Designing a nanobody against a YgjP-like protein

An aspartate sits in a loop just past the end of a helix, offering a binder both a negative charge and an accessible backbone. It belongs to the target, a bacterial YgjP-like metallopeptidase domain-containing protein. Every structure and binding effect described here is inferred by computation, and none is measured.

Target sequence: MSEVNSKNRFKQRVHEWAEKLDVQVVWLGVRPMKNKWASCSTEGHLNFNTELLDMDEPVWDYVIVHELLHFSVPNHGKLWKSLMRAHLGEYEACEKELRQKVQNKI

Starting nanobody: QLQLVESGGGLVQAGGSLRLSCTASGSARRMGWFRQGPGKEREFVAYIIVRTGSTYYADSVKGRFTISRDNAKNTLYLQMNSLKSEDTAVYYCAASRGPLFSALVWGKGTRVTVSS

The two are predicted to dock like this:
């Protein structure tokens, strides 16, 4: 699968989630990133690591929802965890997988 | 100013049901329910996205509680079935006109007591 096709599908998935959650995305980039999978600003500027493009849709959904919730819930406390489960169900396996991949890159 | 008025709380036996209502005086983008049990912090229960109708639930209430909204009456509902003693709490209606849970407006709350 070409990187262009995967990139377009990933960006489409981001917009699908943003529409579903009624969140406005001001800027969306997919680019190489060091030691992280995504970043967001309070102004709605989102960037995602190109390495995500080779991963499955459940991993995409985890990272996307994780970043979209940061617009309103900046810490990973009890509320944030409850919302993550409400949107994704059991998400902790995806979280563990991504954390291990960052550690393996070091 | 957006105002929220809850009703429907009361005393119920474990295994029973209650339906909470919340009438809003104006529009909101998101509406939901939170609750605060004795000696506990306020916690998320359920919310609905007004524009899309999408609903989301805390794990502790999935399959037992149903959130819904009557657009014509500008009223939010929480149908609570199979109630447990741990559901005992003051239930608060909340609404936001902004991103997810930013700038929430709260109702005064309605008390639900579940006895065994």
């Amino acid at each position: 699968m070409s990187e262009v096709n995967s990139k377009n599908r990933f960006k489409q998935r981001v917009h699908e989630w943003a529409e579903k959650l009624d969140v406005q995305v001001v800027w969306l980039g997919v680019r190489p990133m060091k030691n992280k999978w995504a970043s967001c600003s309070t102004e709605g500027h989102l960037n995602f690591n190109t390495e995500l493009l080779d991963m499955d849709e459940p991993v995409w959904d985890y990272v996307i929802v994780h970043e979209l919730l940061h617009f309103s819930v900046p810490n990973h406390g009890k509320l944030w965890k409850s919302l993550m489960r409400a949107h994704l169900g059991e998400y902790e396996a995806c979280e563990k997988e991504l954390r291990q991949k960052v550690q393996n890159k070091i | 100013q957006l105002q929220l008025v809850e009703s429907g709380g009361g005393l119920v036996q474990a295994g029973g049901s209650l339906r909470l209502s919340c009438t809003a005086s104006g529009s909101a983008r998101r509406m939901g329910w939170f609750r605060q049990g004795p000696g506990k912090e306020r916690e998320f229960v359920a919310y609905i996205i007004v524009r899309t109708g999408s609903t989301y639930y805390a794990d502790s209430v999935k399959g037992r509680f149903t959130i819904s909204r009557d657009n014509a009456k500008n009223t939010l509902y929480l149908q609570m079935n199979s109630l447990k003693s741990e559901d005992t709490a003051v239930y608060y209606c909340a609404a936001s006109r902004g991103p997810l849970f930013s700038a929430l407006v709260w109702g005064k709350g309605t008390r639900v007591t579940v006895s065994s």

That aspartate is target D22, and the starting binder meets it with R29, R30 and R51. Binder I49 and Y56 touch the neighbouring target L21, while binder F44, Y47 and Y56 lie along a target helix bearing L79, L83, A86 and H87. The backbone of binder P99 and L100 hydrogen-bonds to target S72. Each mutant is made from, and compared with, the working design, meaning the best binder so far. All substitutions are in the binder.

1. What does R30→Y do? Prediction: the mutant comes out ahead. Binder R30 hydrogen-bonds to the backbone of target L21 and D22 and rests against D22, and tyrosine does the same. The arginine forms no salt bridge here, so its charge appears dispensable, although the unchanged contacts do not explain the gain. Y30 enters the working design.

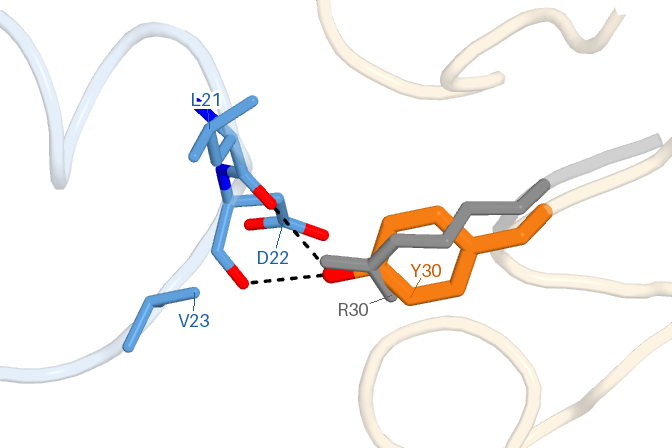
R30→Y beside target L21, D22 and V23, with the old side chain in gray, the new one in orange and the target's residues in blue. Throughout, dashed lines are the polar contacts of just the one model drawn; the text counts only contacts that most of the models share.

2. How does R51→K, an exchange of one positive side chain for another, fare? Prediction: binding is about unchanged. Binder R51 forms salt bridges with target E19 and D22 and a hydrogen bond to the E19 backbone. Lysine keeps only the packing against D22. Those polar links may therefore contribute less than they seem to, perhaps because water competes for them. R51 stays.

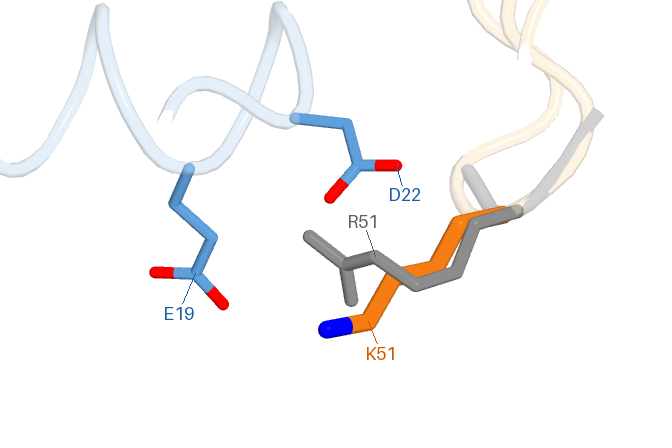
R51→K with target E19 and D22.

3. What happens when R29→H, T52→E and Y56→L are made together? Prediction: this mutant falls far behind and is dropped. In the working design, R29 forms a salt bridge with target D22, T52 hydrogen-bonds to the backbone of target K20, and Y56 lies against target L21, A86 and H87. The mutant cannot be placed reliably on the target, so its contacts are unknown and no one substitution can be blamed.

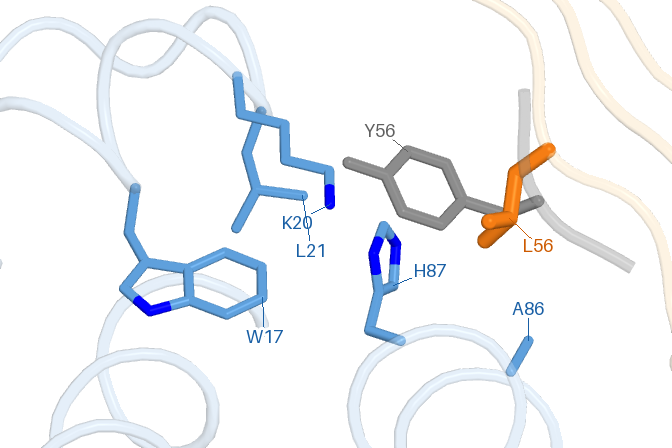
Y56→L among target W17, K20, L21, A86 and H87.

4. And T52→E alone? Prediction: it is expected to weaken binding. The threonine's hydrogen bond to the backbone of target K20 disappears. Glutamate touches target E19 and K20, but brings its negative charge close to that of E19. The lost bond and the repulsion plausibly both matter, and the working design keeps T52.

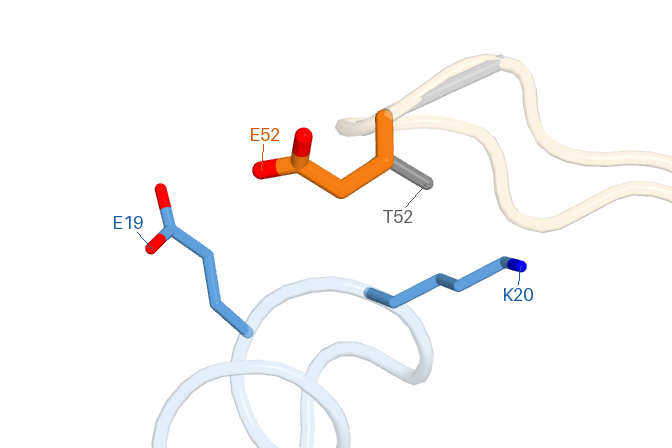
T52→E next to target E19 and K20.

5. What follows from combining R29→E, Y47→L and Y56→V? Prediction: binding is greatly weakened, and no dependable complex emerges. Binder R29 ordinarily pairs with target D22, which a glutamate might repel. Binder Y47 covers target L83 and hydrogen-bonds to H87, and both it and Y56 give up their rings here. Any of these changes could be responsible, and none is kept.

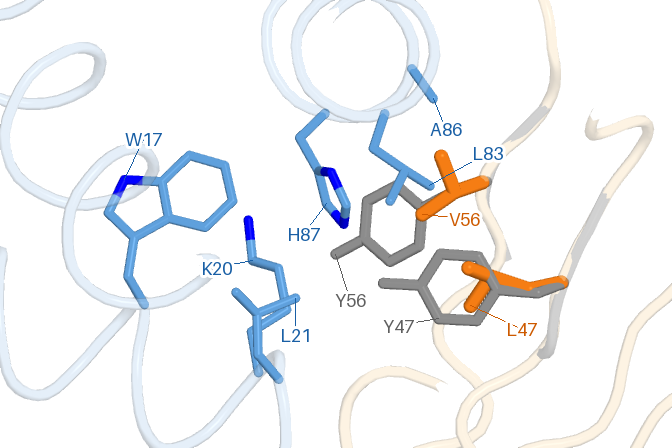
Y56→V and Y47→L, laid onto the earlier design's pose, with target W17, K20, L21, L83, A86 and H87.

6. How does the target respond to a different ring, Y56→H? Prediction: the mutant comes out far behind. Tyrosine spans target L21, A86 and H87, linking two helices, whereas with histidine the binder's position becomes uncertain. A smaller, more polar ring probably covers this largely nonpolar patch poorly. Y56 is retained.

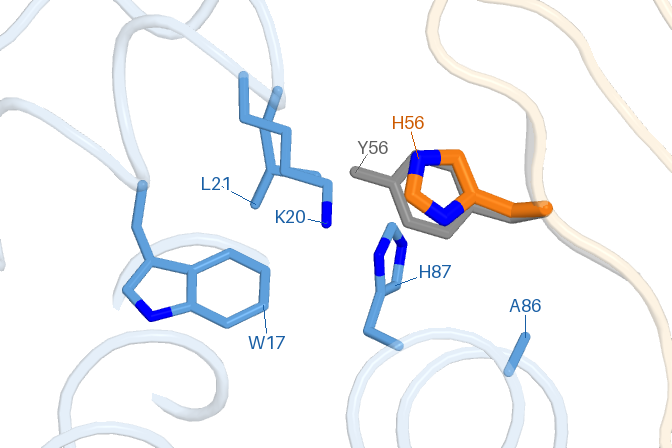
Y56→H with target W17, K20, L21, A86 and H87.

7. What is the effect of Y47→T? Prediction: a large loss of binding. The tyrosine lies over target L83 and H87 and hydrogen-bonds to the latter, while the mutant yields no trustworthy arrangement. Threonine also carries a hydroxyl, but it is probably too short to reach the same partner or fill the ring's space. The working design keeps Y47.

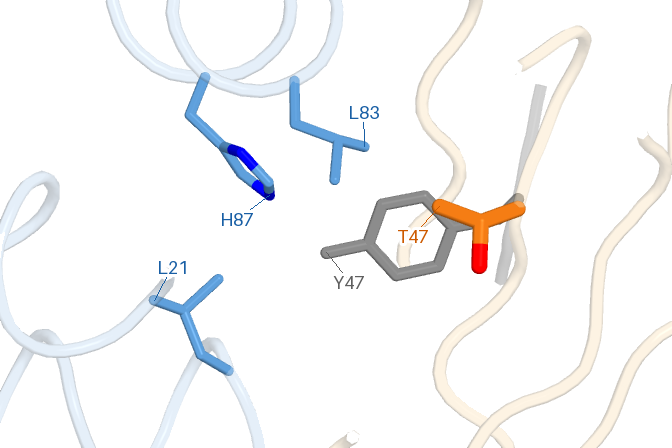
Y47→T near target L21, L83 and H87.

8. Where does A103→G leave the design? Prediction: about level. Neither residue makes lasting contact with the target, though the neighbours shift, perhaps because glycine loosens the loop. Binder L100 gains contact with target V23 and L69, and its backbone hydrogen bond to target S72 passes to binder F101. The rearrangement brings no clear benefit, so A103 stays.

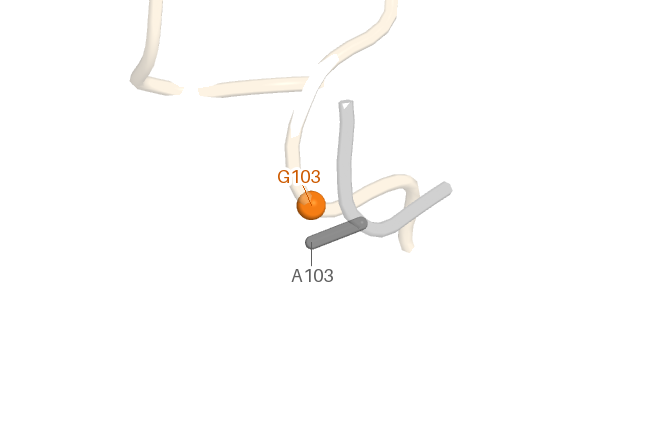
A103→G, with no target residue near enough to be drawn.

9. What comes of P99→N? Prediction: little difference in binding. The proline's backbone hydrogen bond to target S72 is lost, and asparagine only grazes target F71 and S72. Meanwhile binder F101 picks up contact with target L79. The loss and gain may offset each other, or both may be minor. The substitution is not adopted from this mutant.

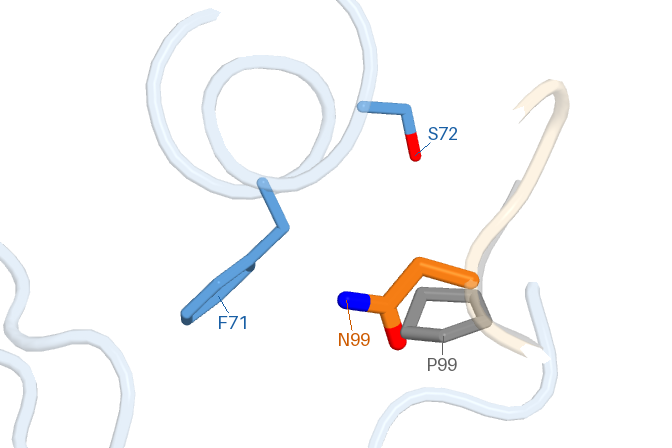
P99→N beside target F71 and S72.

10. How does I49→H compare with the working design? Prediction: it lands far behind. Isoleucine makes a hydrophobic contact with target L21, and the histidine mutant has no credible placement from which to read new contacts. A broader, polar ring seems ill suited to the space against that leucine. I49 remains in the working design.

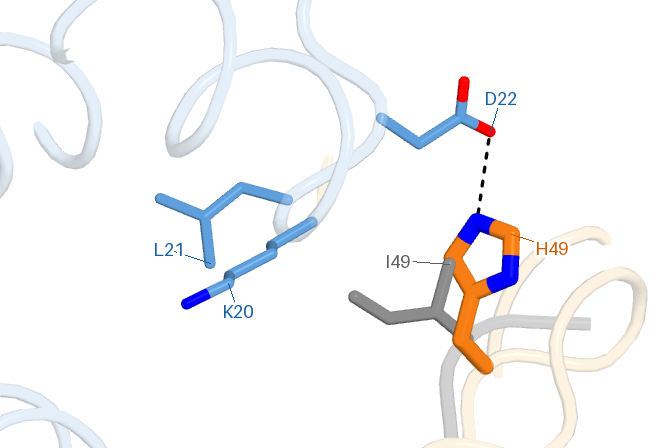
I49→H with target K20, L21 and D22.

11. What do T55→A, P99→N and L100→I do as a group? Prediction: together they are expected to strengthen binding, and all three are carried forward. Binder position 55 has no stable target contact before or after, and N99 again trades a backbone hydrogen bond for a light brush with target F71 and S72. Binder I100 keeps the leucine's backbone bond to target S72 and also touches L69. P99→N is neutral alone, which suggests a role for the other substitutions or the combination, but no mutant separates them.

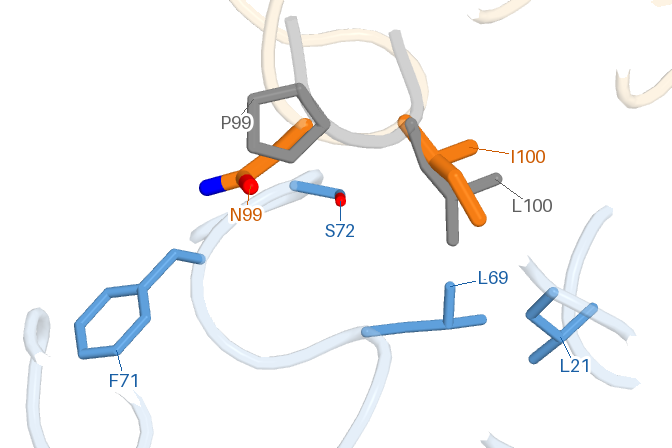
L100→I and P99→N with target L21, L69, F71 and S72.

12. What about R29→Q, I49→T and Y56→N, all to neutral polar residues? Prediction: the mutant trails by a wide margin and is set aside. Its binding geometry is unresolved. Glutamine lacks the charge that pairs with target D22, and both of the other changes put polar groups where the working design meets target L21. Poorer hydrophobic packing is a reasonable guess, but the individual effects cannot be told apart.

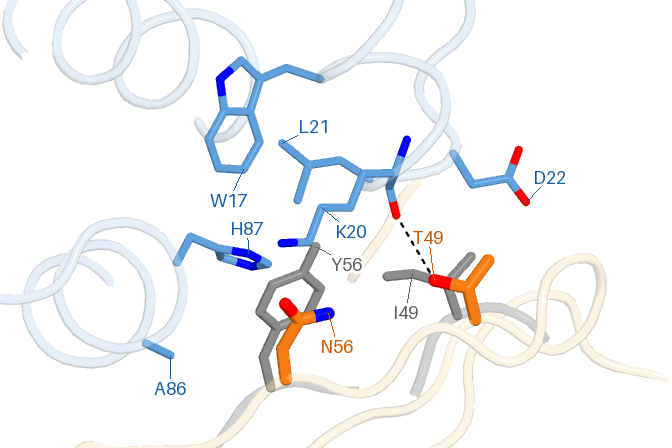
Y56→N and I49→T among target W17, K20, L21, D22, A86 and H87.

13. How does Y47→Q fare? Prediction: binding is much weaker. In the current working design, Y47 rests against target H87 and hydrogen-bonds to it, while the mutant gives no reliable complex. Glutamine reaches further than threonine and can also form hydrogen bonds, so their shared result suggests that the ring's bulk and shape matter. Y47 stays.

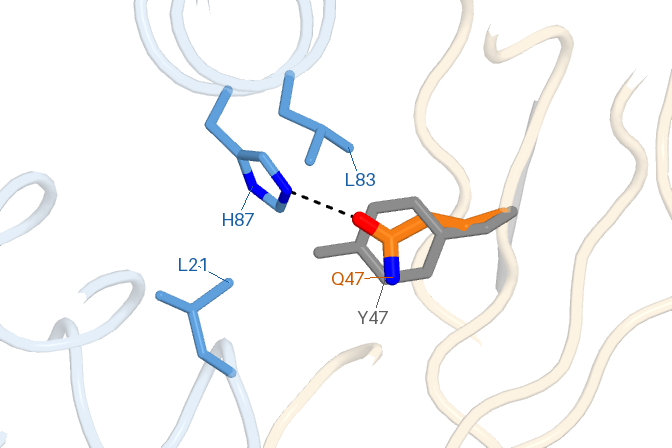
Y47→Q near target L21, L83 and H87.

14. What does removing one carbon, I49→V, change? Prediction: this mutant comes out ahead and becomes the working design. Valine touches target L21 just as isoleucine does, so the contacts alone do not account for the improvement. Taken with the histidine result, it may mean that a compact hydrophobic side chain fits this space most easily.

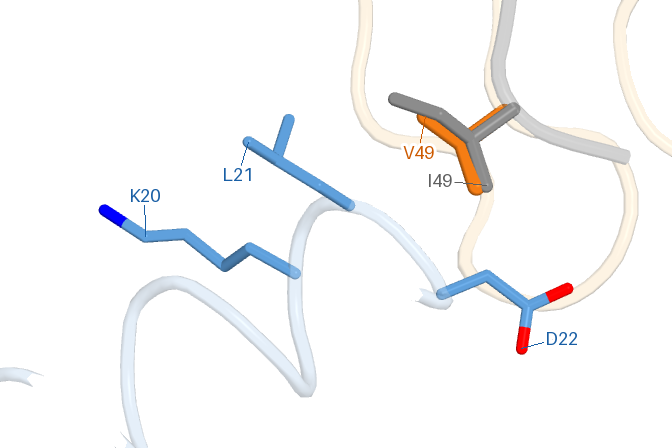
I49→V with target K20, L21 and D22.

15. Where does Y56→M place the binder? Prediction: behind the working design. Methionine holds on to target A86 and H87 but loses L21, and a new contact between binder S54 and target K20 does not make up the difference. The setback is milder than with histidine, consistent with a patch that favors nonpolar surface and is best covered by a broad ring. Y56 is kept.

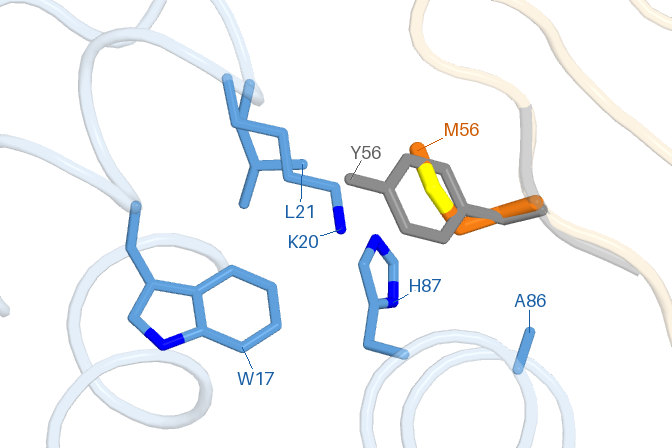
Y56→M among target W17, K20, L21, A86 and H87.

16. What results from I100→Y? Prediction: it is computed to weaken binding, so I100 stays. In this working design, the isoleucine's steady contact is its backbone hydrogen bond to target S72. Tyrosine instead spreads over target L21, V23, L69 and S72. The S72 bond moves to binder N99, and binder F101 loses target L79. The bulky ring may displace the loop, a reminder that touching more of the target need not help.

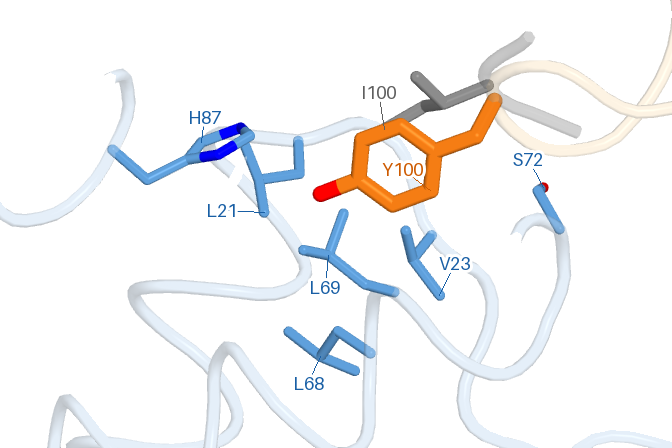
I100→Y with target L21, V23, L68, L69, S72 and H87.

17. What happens with R29→G? Prediction: the mutant comes out behind. Arginine forms a salt bridge with target D22 and hydrogen-bonds to its backbone, whereas glycine has no persistent contact. Binder I100 gains a contact with target L21, apparently too little to compensate. The lost hold on target D22 is the likely cause, though added loop flexibility could contribute. R29 is retained.

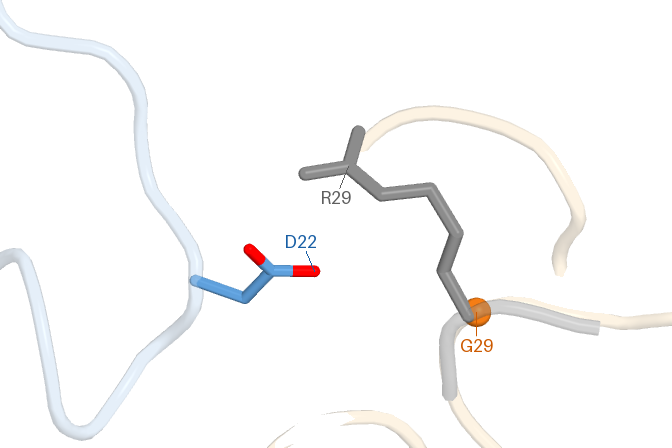
R29→G beside target D22.

The best design overall is mutant 14, which carries R30→Y, I49→V, T55→A, P99→N and L100→I. It comes out far ahead of the starting nanobody in the prediction, and its interface is modelled with confidence.

Final nanobody: QLQLVESGGGLVQAGGSLRLSCTASGSARYMGWFRQGPGKEREFVAYIVVRTGSAYYADSVKGRFTISRDNAKNTLYLQMNSLKSEDTAVYYCAASRGNIFSALVWGKGTRVTVSS

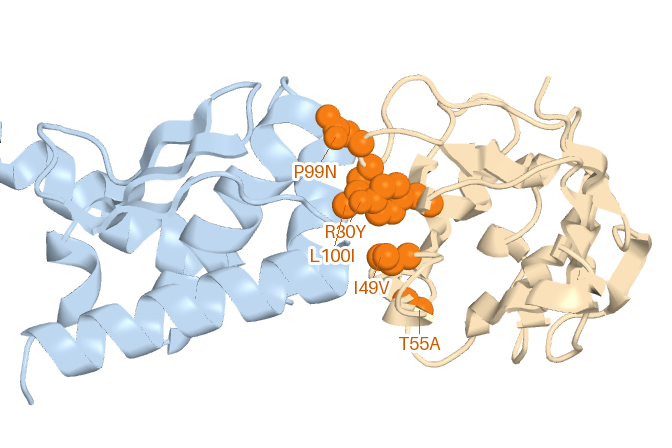
The whole final complex, with the target in pale blue, the binder in pale orange and the side chains that differ from the start as orange spheres.

What does this target want from a binder? Above all, the predictions favor aromatic and hydrophobic cover for target L21, L83, A86 and H87. That means tyrosine at binder positions 47 and 56 and a compact nonpolar residue at 49, with valine the best of those tried. Binder F44 and F101 extend this cover to target L79, and binder D59 pairs with target R85, although no mutant tests these positions.

Around target K20 and D22, the predictions favor arginine at binder position 29 for its salt bridge, with tyrosine at 30 and threonine at 52 hydrogen-bonding to the target backbone. Binder position 51 accepts lysine about as well as arginine. Near target S72, the favored loop has an aliphatic residue at binder position 100 that bonds through its backbone, while positions 99 and 103 tolerate the changes tried.

The predictions argue against smaller replacements for binder Y47 or Y56, a polar ring at 49, a bulky ring at 100, removal of the side chain at 29, and a negative charge at 52, where it faces target E19.